# Editing a minibinder against a HicB antitoxin

The starting design is a 63-residue minibinder that lays two helices against a type II toxin-antitoxin system HicB family antitoxin from Acidobacteriota, possibly one domain of it. All structures and binding effects here are computed, and none is measured.

Target: MKKKLEYYLKLPYTLLVHRAADGVYEVSIAELDGCLSHGTTLEEALSMIEDAKRCWIEANLEAGDPIPKPDREYLTAMLELYDLHLARQQAV

Starting design: SRKLKVYDEIMSLQRQISKLFSEMRSTGDRSDEKHAELKSLQSQNKEKVAEFMQVLEEIAANQ

In silico complex, binder last:
């Protein structure tokens, strides 16, 4: 598990970061569904996403579930989802 | 629209998955019960993401 964890931690996953209207930083890892964090500062949000990423990978390794590798086609779909998310946050 | 409905479902599932990870981190709870809950949520999310990708393909095909 430890060698597998370090392998996935080094993969070039795409980090998506934006600042919401209320000033909160929202961070997600596009290829790891549900790997999310937020913070009132960018530093806090980035620290939290690293912890979330480790937990995401560890839990799936413990369950024996596959862990996705960075995939361009999947990322493209996730960017469409993210764009829709941003559009809905600003529809006021 | 079907695109927005599937989007809403995915957002709800991903928030639940994130909350579950947060609970597992803060409590150290790595029980079989937590892993089963995670697996159930991730399975549902995988199905909805596949549906979202299908919706995108259908939209592109009508262009």
């Amino acid at each position: 598990m430890k060698k597998k964890l370090e392998y996935y931690l080094k993969l070039p996953y795409t980090l998506l970061v934006h600042r919401a209207a209320d000033g909160v930083y929202e961070v997600s890892i596009a290829e790891l569904d549900g790997c999310l964090s937020h913070g009132t500062t960018l530093e806090e949000a980035l620290s939290m996403i690293e912890d979330a990423k480790r937990c995401w990978i560890e839990a799936n390794l413990e369950a024996g579930d596959p862990i996705p590798k960075p995939d361009r086609e999947y990322l493209t779909a996730m960017l469409e989802l993210y764009d829709l998310h941003l559009a809905r946050q600003q529809a006021v | 629209s079907r695109k927005l409905k599937v989007y809403d479902e995915i957002m709800s599932l991903q928030r639940q998955i994130s909350k579950l990870f947060s609970e597992m981190r803060s409590t150290g709870d790595r029980s079989d019960e937590k892993h089963a809950e995670l697996k159930s949520l991730q399975s549902q999310n995988k199905e909805k993401v596949a549906e979202f990708m299908q919706v995108l393909e259908e939209i592109a095909a009508n262009q």

At one end of the interface, the binder's Y7 and F52 rest against the target's L81 and L84. At the other, binder F21 meets target C55, W56 and A59, near salt bridges to the target's E58, E62 and D65. Each new design edits the binder and is compared with the best design so far, initially this one.

## D8->K + N45->V

What happens with lysine in the first helix and valine in the second? The pair is predicted to impair binding greatly, leaving no reliable pose. D8 forms a salt bridge with target R88, and N45 hydrogen-bonds to target D33. Lysine would face a like charge and valine cannot make that bond, so either could be responsible.

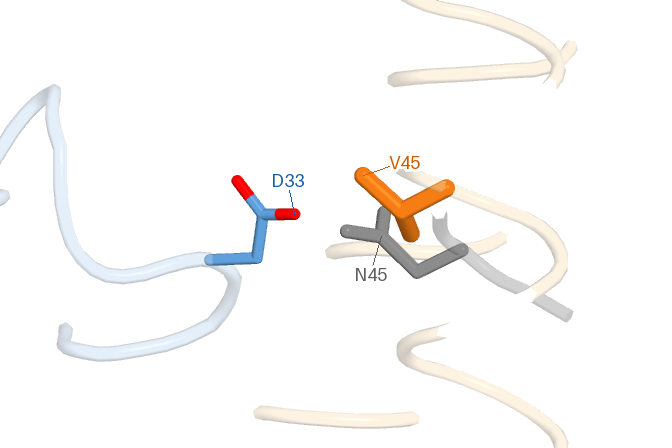
N45->V near target D33, with the old side chain gray, the new one orange and target residues blue. Each close-up shows one of several predicted models, with close polar atoms joined by dashes; only those that persist from model to model count as bonds in the text.

## M11->I + F52->H

Can isoleucine and histidine take these places? This design is far inferior by the score, and its placement is uncertain. M11 touches target L81, while F52 lies against E80, L81 and L84. A branched chain or a more polar ring may fit this largely hydrophobic patch poorly.

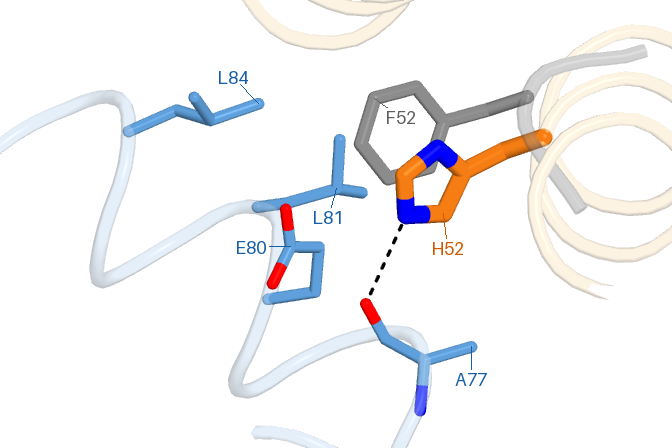
F52->H beside target A77, E80, L81 and L84.

## S18->V + V49->Y

How do two larger side chains fare? They are predicted to impair binding severely, and no convincing complex emerges. S18 sits against target L36, and V49 against Y74 and M78. Crowding is plausible at either spot.

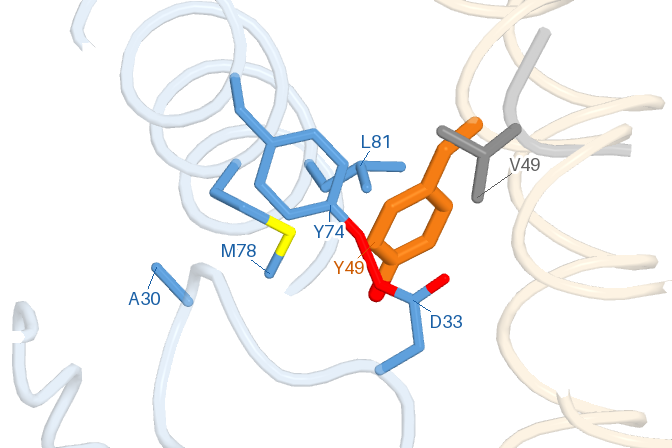
V49->Y among target D33, Y74, M78 and L81.

## K46->R

Does it matter which positive residue occupies this second-helix position? Predicted binding is about unchanged, so the starting design stays. K46 has no lasting target contact, and arginine only grazes P66. Elsewhere, binder L38 gains contact with target A59, while binder K39 loses its salt bridge to D65.

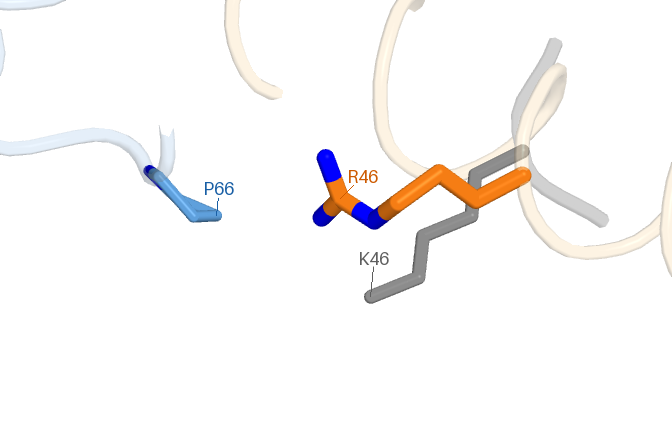
K46->R near target P66.

## F21->L + Q42->Y

What if one helix loses a ring and the other gains one? The result is far inferior by the score, with no dependable pose. F21 covers target C55, W56 and A59, while Q42 skims W56, N60 and D65. Both edits reshape the packing around W56, and this design cannot separate their effects.

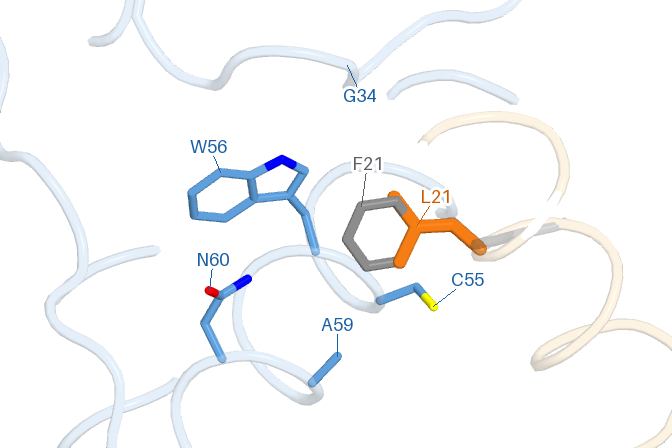
F21->L near target C55, W56 and A59, with the variant laid onto the earlier design's pose.

## L4->K + D8->N

How does the first helix respond to lysine and asparagine? Together they are predicted to impair binding sharply, and the pose becomes uncertain. L4 leans on target L84, and D8 pairs with R88. Adding a positive charge while removing a negative one probably suits this corner badly.

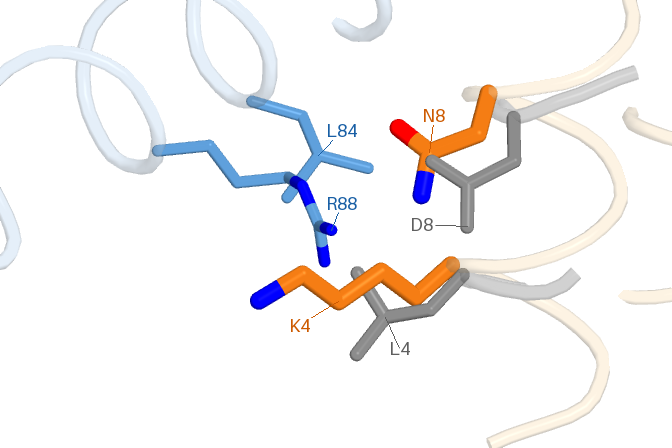
L4->K + D8->N near target L84 and R88, with the variant laid onto the earlier design's pose.

## R25->M

Can methionine replace arginine in the first helix? Here it is far inferior by the score and yields no trustworthy pose. R25 lies against target D51, A52 and C55 without a salt bridge, so its contacts do not readily explain the drop.

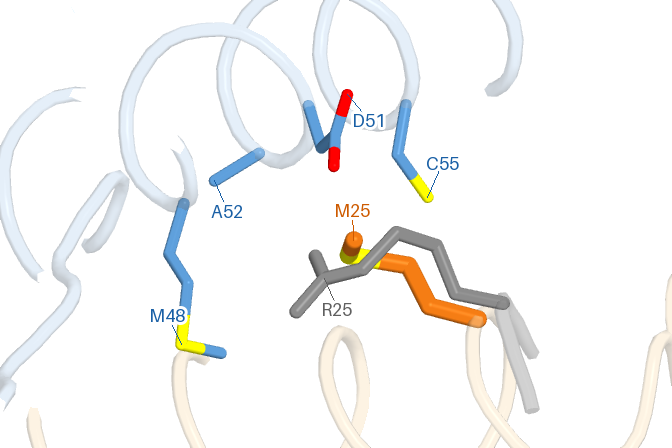
R25->M beside target D51, A52 and C55.

## R15->N + K39->H

What comes of replacing two positive residues? The edits are predicted to impair binding. R15 has no steady partner, and asparagine just brushes target L36. K39's salt bridge with target D65 becomes a hydrogen bond from histidine, perhaps a poorer match for an acid. Binder M53 also leaves target Y74.

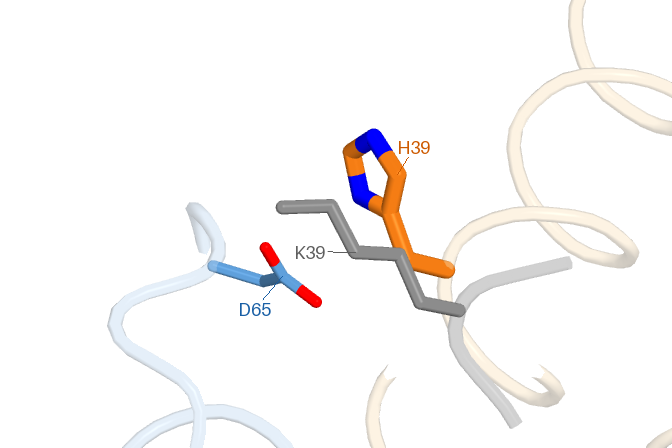
K39->H beside target D65.

## F21->Q + V49->I

Do glutamine and isoleucine suit these packing positions? The design is far inferior by the score and cannot be placed with confidence. Glutamine would bring a polar amide to target C55, W56 and A59, and isoleucine extra bulk to Y74 and M78. Either might be costly.

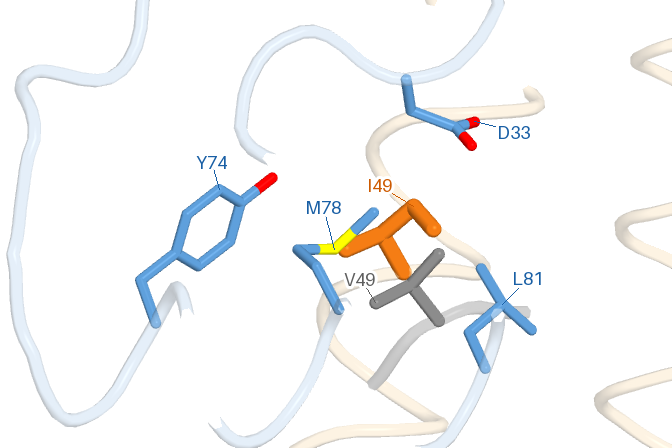
V49->I among target D33, Y74, M78 and L81.

## F21->L

What does leucine do on its own? It is predicted to improve binding greatly, making this the best design so far. Of phenylalanine's target partners, C55, W56 and A59, leucine keeps only W56, and binder M53 loses Y74. Lost contacts do not explain a gain, though a smaller hydrophobic chain may seat more easily. The earlier setback with leucine now points to Q42->Y, alone or in combination.

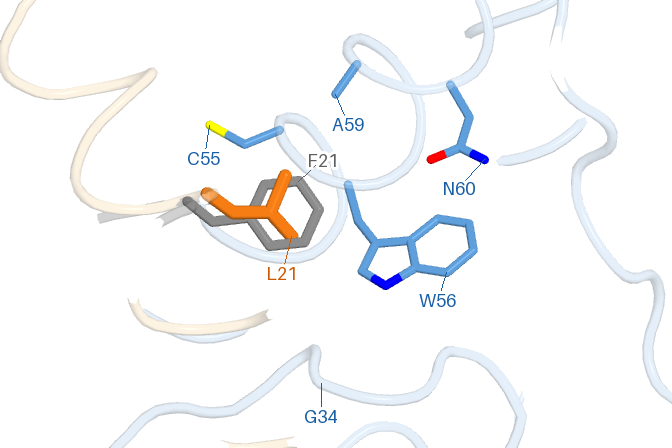
F21->L beside target C55, W56 and A59.

## D8->E + K46->R

With L21 in place, what do two charge-preserving edits bring? The design is about level by the score, and neither is kept. Glutamate maintains the salt bridge to target R88, suggesting that charge matters more than length there. Position 46 makes no steady contact with either side chain.

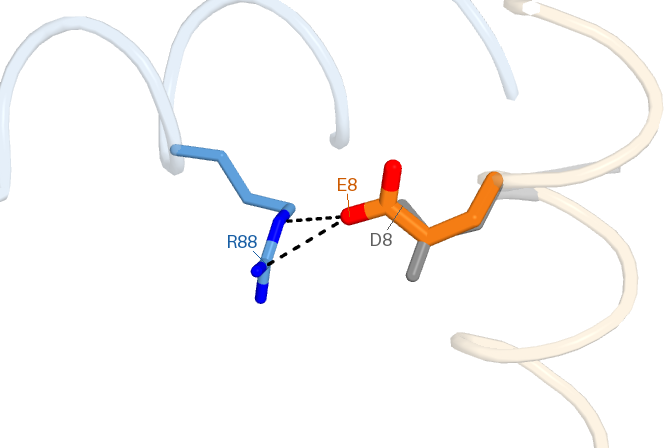
D8->E beside target R88.

## Y7->I

Can isoleucine stand in for this first-helix tyrosine? The edit is predicted to impair binding. Isoleucine still touches target L81, L84 and H85, but loses the contact with R88 and the hydrogen bond to H85. Tyrosine's reach and hydroxyl both appear useful.

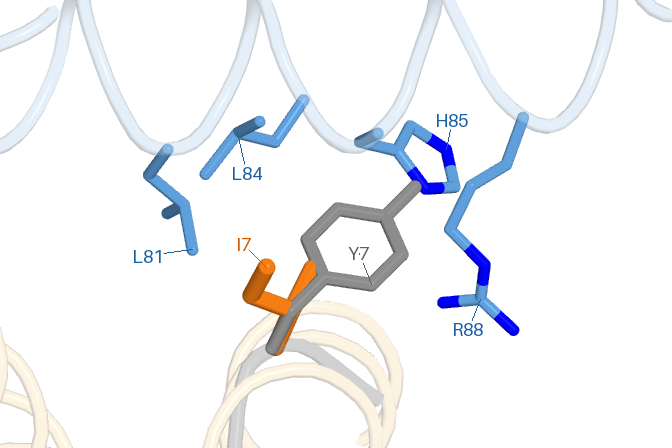
Y7->I among target L81, L84, H85 and R88.

## M24->Q

What about an amide at the interface's edge? This design is far inferior by the score. M24, in the first helix, scarcely meets target A59, and glutamine only grazes A59 and E62. Such faint contacts leave the large effect unexplained.

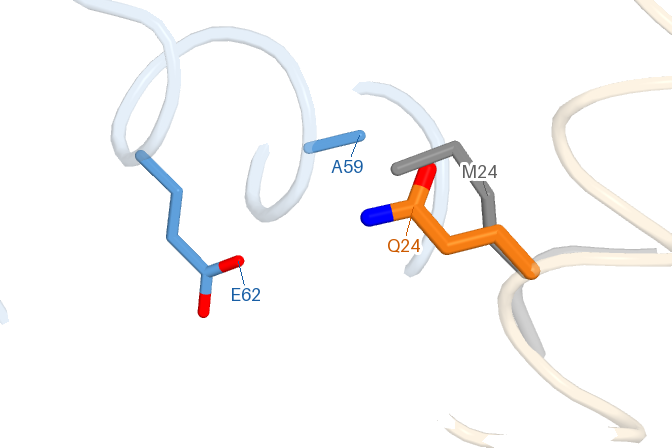
M24->Q near target A59 and E62.

## R25->M + K46->R

How do these two edits behave together alongside L21? They are predicted to improve binding, and both are carried forward. R25 touches only target C55 at this stage, whereas methionine reaches D51, A52 and C55. R46 now forms a salt bridge with target D33 and rests on Y74. Binder L4, I17 and R30 also gain contacts with L84, D33 and E58, respectively.

Earlier, R25->M was strongly unfavorable beside F21, and K46->R made little difference. Their value seems to depend on context, and neither can take sole credit.

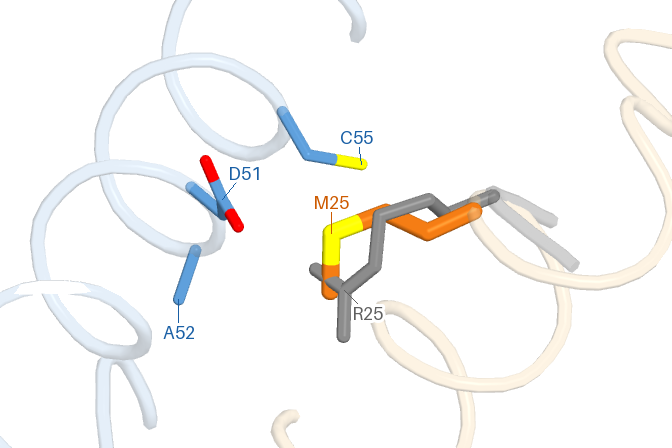
R25->M beside target D51, A52 and C55.

## R30->P

Does proline suit the loop between the binder's helices? It is predicted to impair binding severely. R30 forms salt bridges with target E58 and E62, while proline makes no lasting contact. Binder I17, H35 and Q42 also lose contacts with D33, A59 and W56, respectively, suggesting that lost charge or a stiffer loop shifts both helices.

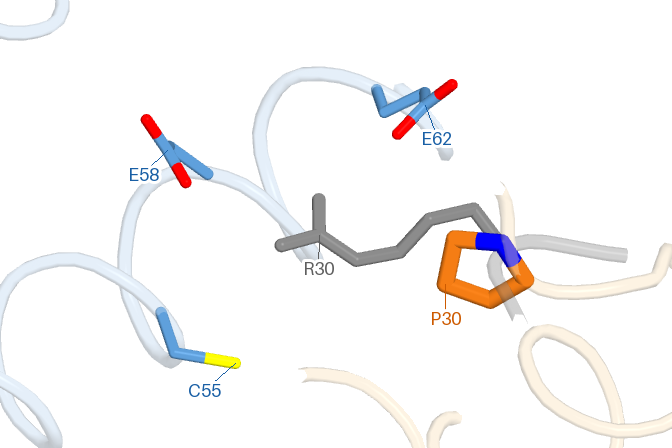
R30->P near target C55, E58 and E62.

## L20->V + M53->K

What follows from valine in the first helix and lysine in the second? This design is superior by the score, and both edits stay. Position 20 has no steady target contact before or after. Lysine keeps methionine's packing against target E73 and A77 and adds a salt bridge to E73, while binder M24 settles onto A59. The new charge pair is a plausible cause, but valine may contribute indirectly.

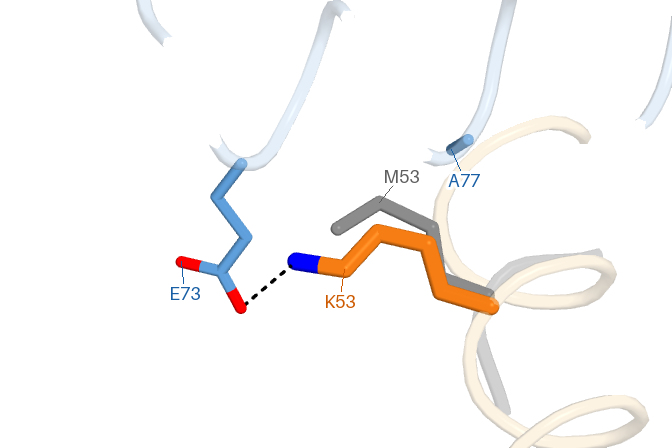
M53->K beside target E73 and A77.

## What this target wants

The best design overall carries L20->V + F21->L + R25->M + K46->R + M53->K. It is far superior to the start by the score, with a confidently modelled interface.

Final design: SRKLKVYDEIMSLQRQISKVLSEMMSTGDRSDEKHAELKSLQSQNREKVAEFKQVLEEIAANQ

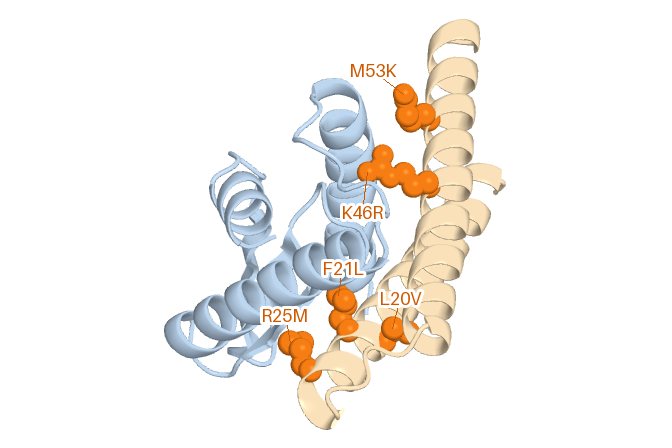
The final complex, with the target pale blue, the binder pale orange and side chains that differ from the start as orange spheres.

The predictions favor hydrophobic packing flanked by complementary charges. On the binder, leucine suits position 21 against target C55 and W56, with methionine at 24 and, alongside L21 and R46, at 25. Tyrosine at 7 both packs and hydrogen-bonds to target H85. L4, V49 and F52 cover the patch running from target Y74 to L84, though they were only edited in pairs.

Positive binder residues face the target's acids: R30 at E58 and E62, K39 at D65, R46 at D33 and K53 at E73. Position 8 takes either acid opposite target R88, while N45 and Q42 hydrogen-bond to target D33 and N60.

The predictions argue against proline at 30, glutamine at 24 and isoleucine at 7. Less directly, they discourage tyrosine at 42, extra bulk at 49 and losing the acid at 8. They also favor judging each edit in context, since the same side chain can fare differently as the rest of the binder changes.